Mutating an antibody against a Microbispora oxidase family protein

Our target was a protein of the pyridoxamine 5'-phosphate oxidase family from Microbispora, possibly a single domain of it. The site we looked at combined several loops with a few neighboring strand residues.

The target sequence was: MLRALEPRECLCLVASGGVGRVAFTGPTGPVVLPVNYTIHRGNVVFRTRLGGSIGEGALESATTMIGFEVDHIDEARREGWSVLIQGPACPVAPDELPVPGLEPWSGGDRGLYIRIVPRHITGRRIHGF

The binder was an antibody Fv, with a heavy chain (HC) and a light chain (LC), and it began as: VH: EVQLVESGGGLVQPGGSLRLSCAASGYNIKGYAMHWVRQAPGKGLEWIGGILPGNGKTIFSPKFKGRFTISADTSKNTAYLQMNSLRAEDTAVYYCARSILFRILGYWGQGTLVTVSS VL: DIQMTQSPSSLSASVGDRVTITCRASSSDSLLVVHWYQQKPGKAPKLLIYSTSSLLSGVPSRFSGSRSGTDFTLTISSLQPEDFATYYCQQGMPYVTFGQGTKVEIK

The two are predicted to dock like this:
């Protein structure tokens, strides 16, 4: 049993940050990877390493939509929700605005902070699964 | 080691066509965007466009849309810039550059000179 | 489209001087980032700084980048003879645009 969520409800559910999944097209097909994320000025922000596992193909194109998904499932109560945010991605300057919940990696390279600009926001609430 | 080698530059008459190649080694071009940037003598850098070789998707500077096309042959690990209807103002050194991510251009070739002159 | 207005177009400085180069963005988006490149005569550009302030591994620590409002700044804290070059800023969304360059000449 599924109920569609309005975009504002979706944004409220994801606002605290945590772990989500980034979806994009890689060189061998679709890729889905877990990321630590936060919401900053209405955008999804997460961090990756330079040359890391997140492929460039989906993240380079100005016209390519990146998928970002967050869910919460309470198996004991047989209920939960899921949110899908789709939009383009671009880099974020970490030094200008501390990004709560996204700690810098140690070592020589500081990594890359990425924002996803929400263009399409959809979500479902799940009851009795 | 990542290396990019441009070739195909030279002297061409106005109205002519030329295809530049960017041969990549040390990585698979399917995984990273490739961009073309030019520099006229004594002038600054000017972005032409880029390609995602894994799916063939391209993006162009609005200035260059129409006369130039970008392609790639993943079996040859090579990207191409096709230039048509060349003009004197297209005289420049043409670089290919590989993005690290988000058009952060971390790797550059040596450039190839194109001279458009009668 | 985002335009980058780079200044100055050239400067002369002595070894040991602090050098500051500025790019002004036509956009006030607080999440906008800028990358910085060094180009020596006859050579391809070389990435120095990415995402406004992140120093690429192997780049000397005398180079730094920052942002204030719509102004992005490259600073060389103590100019060395090998820093004679032209410097470019670049942003990448939605299209790549470069600043027009700043030529740094050793006095």
């Amino acid at each position: 049993m599924l109920r569609a969520l309005e975009p504002r409800e979706c944004l409220c559910l994801v606002a605290s940050g945590g772990v989500g999944r980034v979806a994009f097209t890689g060189p061998t097909g679709p890729v889905v990877l877990p990321v630590n994320y936060t919401i900053h000025r209405g955008n999804v922000v997460f961090r990756t390493r330079l040359g890391g596992s997140i492929g460039e193909g989906a993240l380079e194109s100005a016209t390519t939509m990146i998928g970002f998904e967050v869910d919460h499932i309470d198996e004991a109560r047989r209920e939960g929700w899921s949110v899908l945010i789709q939009g383009p991605a671009c880099p974020v300057a970490p030094d200008e605005l501390p990004v709560p919940g996204l700690e810098p990696w140690s070592g020589g390279d500081r990594g890359l902070y990425i924002r996803i600009v929400p263009r399409h926001i959809t979500g479902r609430r799940i009851h009795g699964f | 080691e990542v290396q990019l080698v441009e070739s195909g530059g030279g002297l061409v008459q106005p109205g002519g066509s030329l295809r530049l190649s960017c041969a990549a080694s040390g990585y698979n071009i399917k995984g990273y965007a490739m961009h073309w940037v030019r520099q006229a003598p004594g002038k600054g850098l000017e972005w032409i466009g880029g390609i995602l070789p894994g799916n063939g998707k391209t993006i162009f500077s609005p200035k260059f849309k129409g006369r130039f096309t970008i392609s790639a042959d993943t079996s040859k690990n090579t990207a191409y810039l096709q230039m048509n209807s060349l003009r004197a103002e297209d005289t420049a050194v043409y670089y290919c550059a590989r993005s690290i991510l988000f058009r952060i251009l971390g790797y550059w070739g040596q450039g190839t000179l194109v001279t458009v002159s009668s | 489209d985002i335009q980058m207005t780079q200044s100055p177009s050239s400067l002369s400085a002595s070894v040991g001087d602090r050098v500051t180069i500025t790019c002004r963005a036509s956009s006030s988006d607080s999440l906008l980032v800028v990358h910085w490149y060094q180009q020596k005569p006859g050579k391809a550009p070389k990435l120095l700084i990415y995402s406004t302030s992140s120093l690429l591994s192997g780049v000397p620590s005398r180079f730094s980048g920052s942002r204030s409002g719509t102004d992005f700044t490259l600073t060389i804290s103590s100019l060395q003879p090998e820093d004679f070059a032209t410097y470019y800023c670049q942003q990448g969304m939605p299209y790549v645009t470069f600043g027009q360059g700043t030529k740094v000449e050793i006095k």

Positions were numbered sequentially along each chain, and residues without an HC or LC label belong to the target. All the structures and binding changes you will hear about were computed predictions, not measurements. Each variant was built on the baseline, meaning the best design up to that point, and compared with it.

We began with L to G at position 31 of the LC, in CDR-L1. Predicted binding was stronger than for the baseline. The leucine had rested against target R115, whereas the glycine only grazed R115 and P91. Those contacts did not explain the gain, although glycine may have let the loop settle more comfortably. This variant became the baseline.

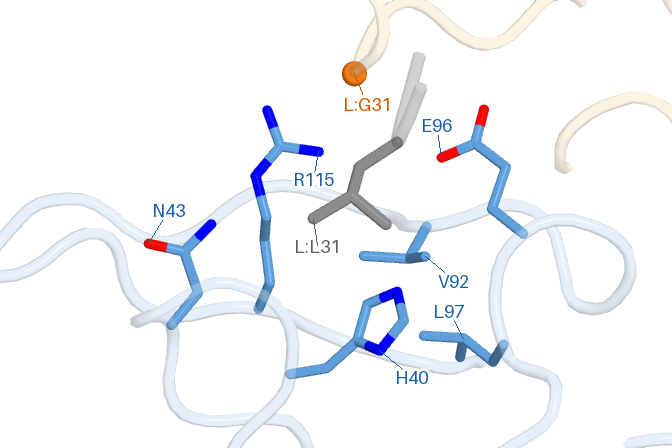
LC L to G at position 31 near target V92, E96 and R115, with the old side chain gray, the new one orange and target residues blue. Only one of the repeated predictions is pictured each time, with dashes for its possible hydrogen bonds; the discussion ignores those that don't recur across predictions.

Next came F to V at position 102 of the HC, in CDR-H3, together with Y to R at LC framework position 50. The computed effect on binding was severely detrimental. HC F102 had nestled among target L59, A89, C90, P91, L112 and I114, with its backbone hydrogen-bonded to E60. LC Y50 had lain against target L50, G111 and L112 and hydrogen-bonded to the G111 backbone. The variant could not be placed reliably on the target. Losing aromatic rings from largely nonpolar surfaces was a plausible cause, but we could not divide the blame.

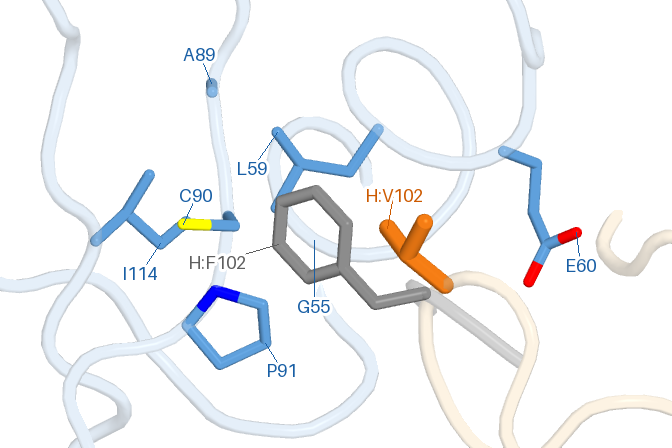
HC F to V at position 102, with target L59, E60, A89, C90, P91 and I114.

The binder was then altered by V to W at position 33 of the LC, in CDR-L1. Its modelled grip loosened greatly. The valine had sat against target P91, V92 and A93, and with tryptophan no convincing complex emerged. A large, rigid indole probably could not fit where a compact aliphatic group had been.

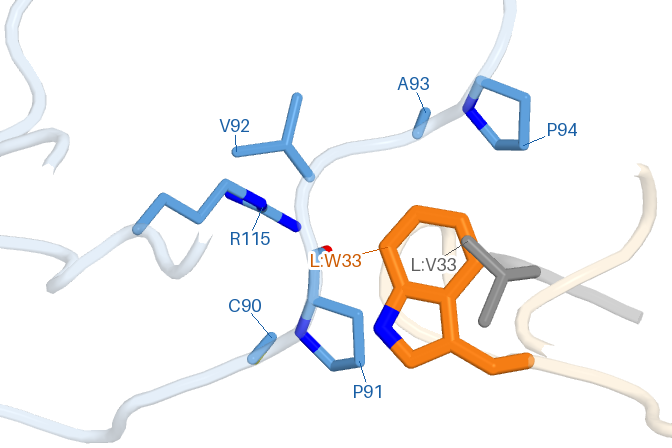
LC V to W at position 33, with target P91, V92 and A93.

Given L to F at position 101 of the HC, in CDR-H3, the antibody was expected to bind far worse. The leucine had touched target L59 and L112, and the phenylalanine variant had no dependable pose. Both side chains are hydrophobic, so the likelier trouble was the ring's size and shape.

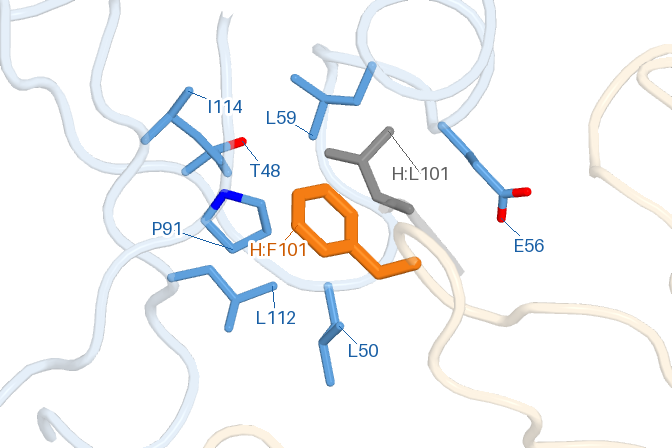
HC L to F at position 101, with target L50, L59 and L112.

For Y to R at position 32 of the HC, in CDR-H1, predicted binding strength rose above the baseline. The tyrosine had leaned on target G55 and E56. The arginine stayed against E56 and added a hydrogen bond to the G52 backbone, while HC R103 lost a backbone hydrogen bond to E60. A long, positively charged donor seemed to suit a loop offering exposed carbonyls and an acidic side chain. We carried this mutation forward.

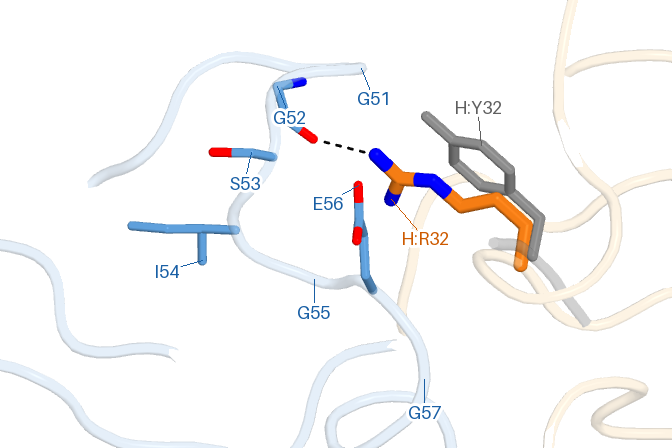
HC Y to R at position 32, with target G52, G55 and E56.

We then combined Y to T at position 50 of the LC with S to I at LC position 51, in CDR-L2. The predicted effect was strongly unfavorable. LC S51 had only skimmed target P91 through P94 and L112, while LC Y50 had supplied both packing and the bond to G111. The model found no trustworthy arrangement for this variant. Threonine presumably fell short of the tyrosine's reach, though the isoleucine could also have interfered.

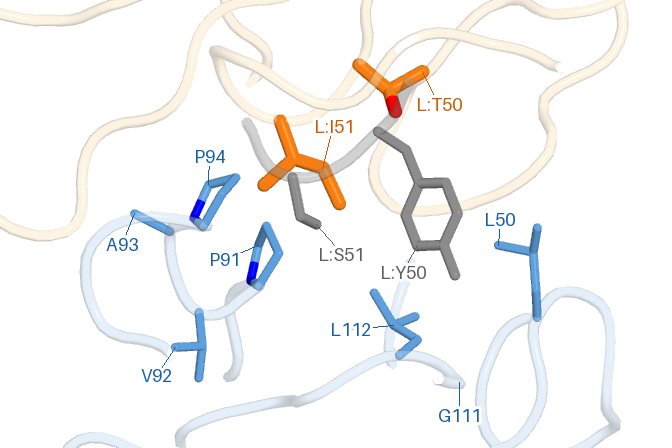
LC Y to T at position 50 and S to I at position 51, with target L50, P91, P94, G111 and L112.

With K to R at position 30 of the HC, in CDR-H1, the computed grip stayed about as it was. Either side chain merely brushed target P27, although the variant also showed HC R32 bonding to the backbone of target I54. Exchanging positive residues at the rim apparently mattered little, and we kept the lysine.

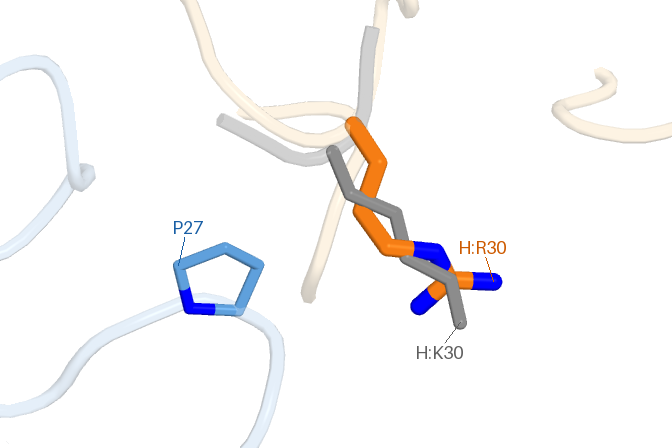
HC K to R at position 30, with target P27.

Given L to N at position 101 of the HC and V to I at position 33 of the LC, the antibody was predicted to bind better. The asparagine gave up the leucine's contact with target L59, kept L112, and hydrogen-bonded to the backbone of G51, G52 and I54. The isoleucine covered target P91, V92 and A93, just as valine had. Nearby, HC F102 gained packing against G55, and HC R103 against E60.

A small amide is well suited to the exposed backbone of a glycine-rich loop, which made the asparagine an appealing explanation. Neither mutation was tested alone, however, and both entered the baseline.

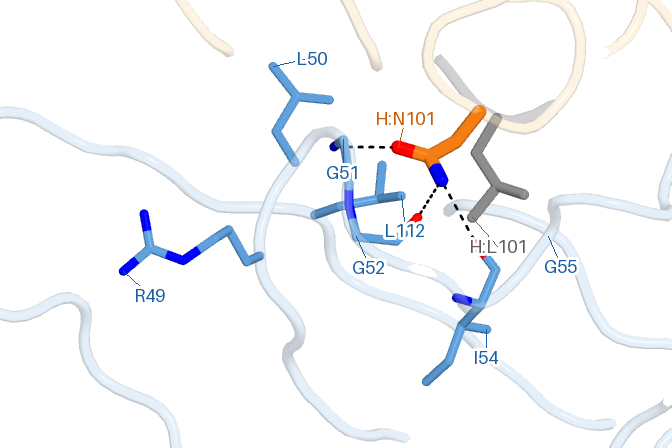
HC L to N at position 101, with target G51, G52, I54 and L112.

The next variant paired Y to L at position 50 of the LC with S to I at LC position 51. Its modelled binding was weaker than the baseline's. The leucine still touched target L50 but lost L112 and G111, hydrogen bond included. The isoleucine settled against target P91 and P94. Elsewhere, HC F102 lost contact with A58, LC I33 with V92, and LC S53 its hydrogen bond to D95. The new packing apparently did not repay these losses, and we dropped the pair.

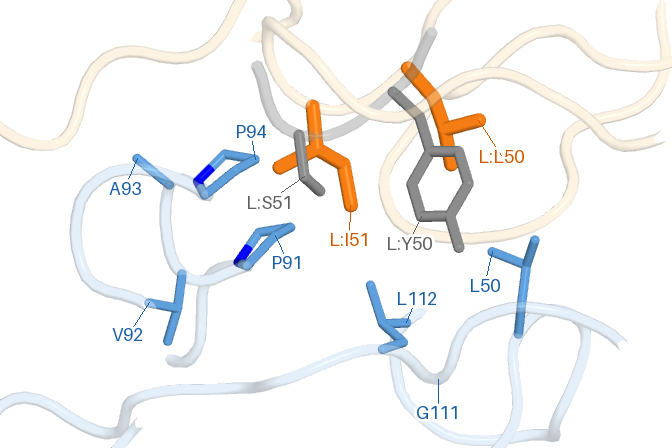
LC Y to L at position 50 and S to I at position 51, with target L50, P91, P94, G111 and L112.

The computed effect of R to E at position 103 of the HC, in CDR-H3, was highly detrimental. The arginine had hydrogen-bonded to the backbone of target L59 and lain against E60. The glutamate made no lasting contact. It could not donate that bond, and its negative charge was probably unwelcome near E60.

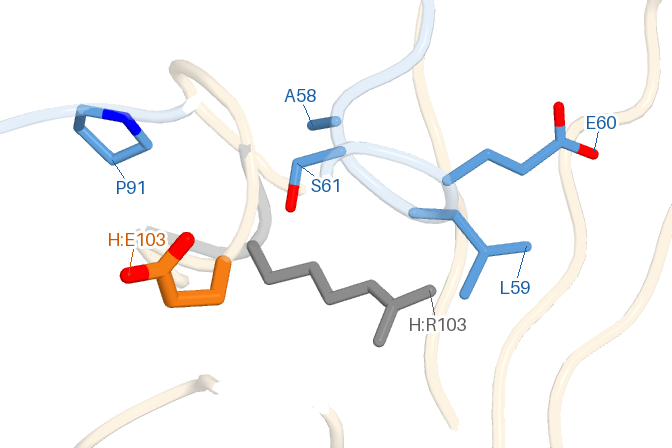
HC R to E at position 103, with target L59, E60 and S61.

The binder was next altered by the same R to E at position 103 of the HC, plus L to V at LC position 55, in CDR-L2. Its predicted hold loosened. This time the glutamate hydrogen-bonded to target S61, in place of the arginine's contacts with L59 and E60, and HC L52 picked up A58. LC position 55 hardly reached target R110 with either side chain, so it was unclear why the valine accompanied a milder loss. The baseline kept its arginine and leucine.

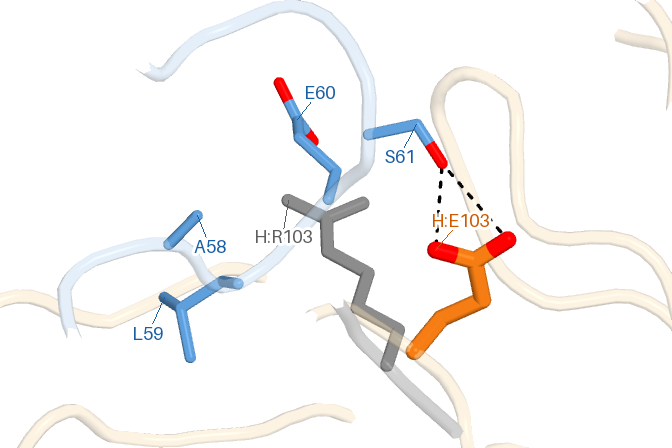
HC R to E at position 103, with target A58, L59, E60 and S61.

With L to Q at position 52 and G to Y at position 54, both in CDR-H2 of the HC, the antibody was expected to bind better. The leucine had simply rested on target G57. The glutamine hydrogen-bonded to that residue's backbone and packed against L59. HC position 54 had no consistent target contact before or after. The contacts pointed toward the glutamine, another amide meeting loop backbone, but an indirect contribution from the tyrosine remained possible. Both mutations joined the baseline.

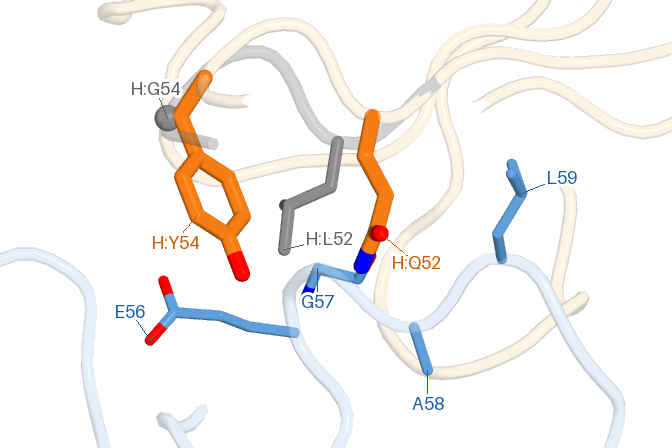
HC L to Q at position 52 and G to Y at position 54, with target G57 and L59.

For Y to N at position 50 of the LC, predicted binding fell far below the baseline. The asparagine scarcely reached target L50 and L112 and made no bond to G111, and LC I33 slipped off A93. New contacts from HC R32 to the G52 backbone and from HC Y54 to P27 did not compensate. This single mutation isolated the tyrosine's importance. Like the earlier replacements, it suggested that the spot needed a broad ring and a suitably placed hydrogen-bonding group together.

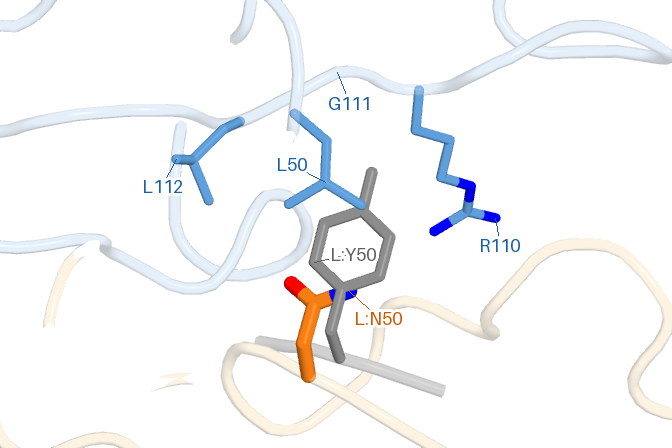
LC Y to N at position 50, with target L50, G111 and L112.

We then made K to R at position 57, in CDR-H2, and N to K at position 101, both on the HC. The modelled effect was very damaging. HC K57 had packed against target L59 and formed a salt bridge with E60, while HC N101 had bonded to the backbone of G51, G52 and I54. No reliable pose was obtained. Arginine preserves the charge at HC position 57, so the long lysine at HC position 101 was the more natural suspect, though the pairing left that unproven.

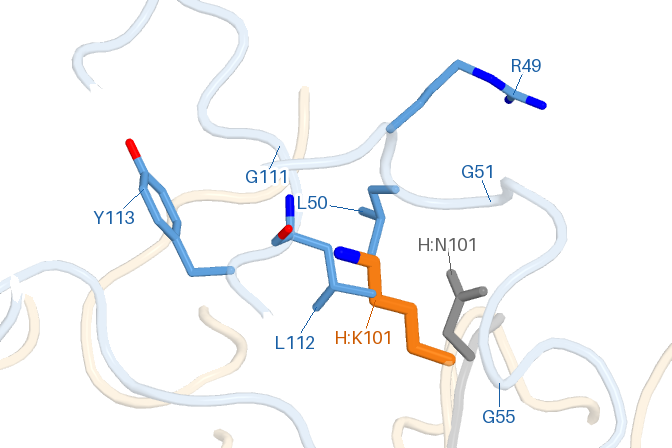
HC N to K at position 101, laid onto the earlier design's pose, with target L50, G51, G55 and L112.

The binder was also altered by F to L at position 102 of the HC. Its computed grip weakened. In this baseline, the phenylalanine touched target G55, A58, S61, A62, T63, A89, C90, P91 and I114, and shared a backbone hydrogen bond with G55. The leucine kept C90, P91 and I114, picked up L59, and bonded through its backbone to E60 instead.

HC N101 lost its bond to G52, and both HC R103 and HC I59 lost contacts with target L59. New contacts from HC Y54 to P27 and LC S30 to R41 were not enough. The larger ring probably filled this surface better and helped position its neighbors, so it stayed.

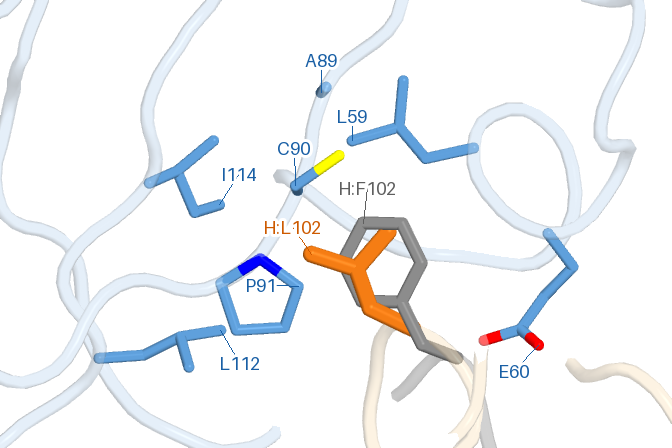
HC F to L at position 102, with target L59, E60, C90, P91 and I114.

Given R to Q at position 32 of the HC, the antibody was predicted to bind worse. By now the arginine formed a salt bridge with target E56 and a hydrogen bond to the G51 backbone. Glutamine kept only the packing against E56. HC A33, H35 and Q52 gained contacts with E60, but HC N101 lost its bonds to G52 and I54, and HC I59 came away from target L59. Arginine's charge and reach appeared to offer something that neither glutamine nor tyrosine could.

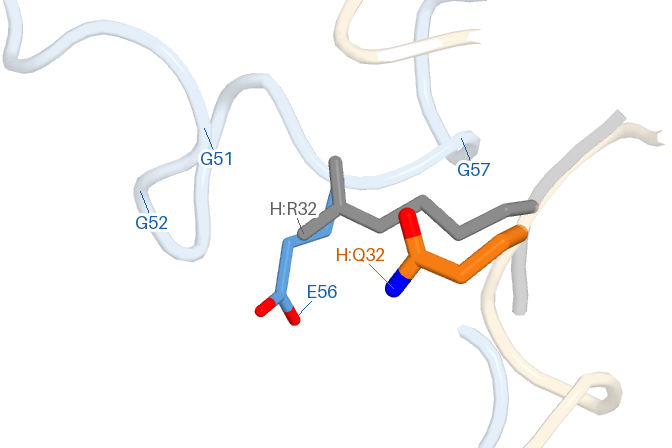
HC R to Q at position 32, with target G51, G52, E56 and G57.

The best design overall was therefore the baseline established by the mutations at HC positions 52 and 54. It carried HC R32, Q52, Y54 and N101, along with LC G31 and I33. It was predicted to bind far better than the starting antibody, with a confidently modelled interface.

Its sequence was: VH: EVQLVESGGGLVQPGGSLRLSCAASGYNIKGRAMHWVRQAPGKGLEWIGGIQPYNGKTIFSPKFKGRFTISADTSKNTAYLQMNSLRAEDTAVYYCARSINFRILGYWGQGTLVTVSS VL: DIQMTQSPSSLSASVGDRVTITCRASSSDSGLIVHWYQQKPGKAPKLLIYSTSSLLSGVPSRFSGSRSGTDFTLTISSLQPEDFATYYCQQGMPYVTFGQGTKVEIK

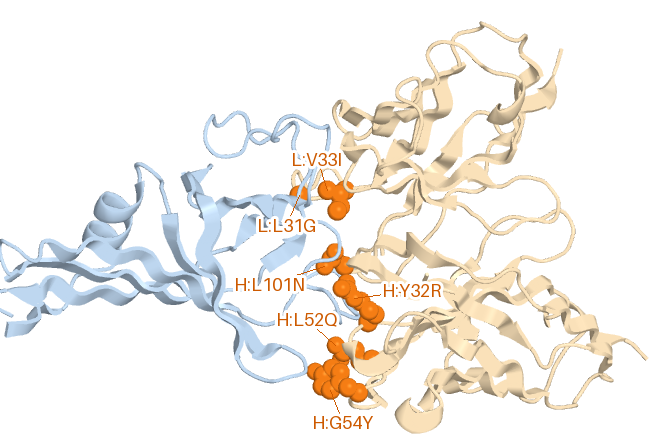
The whole final complex, with the target pale blue, the binder pale orange and the side chains that differ from the start as orange spheres.

So what did this target want? The predictions favored aromatic anchors: HC F102 against the surface around target A89, C90, P91 and I114, and LC Y50 across target L50, G111 and L112. Along the target loop from G51 to E60, they favored hydrogen-bond donors, with arginine at HC positions 32 and 103 near the acidic residues. The amides HC N101 and Q52 also met that loop's backbone, although each arrived with a partner mutation. HC K57 paired with E60, and LC S53 bonded to D95.

On the LC, the predictions also favored a modest aliphatic side chain at position 33 and glycine over leucine at position 31. They argued against bulky rings at HC position 101 or LC position 33, a negative charge at HC position 103, a neutral residue at HC position 32, and trading away either aromatic anchor.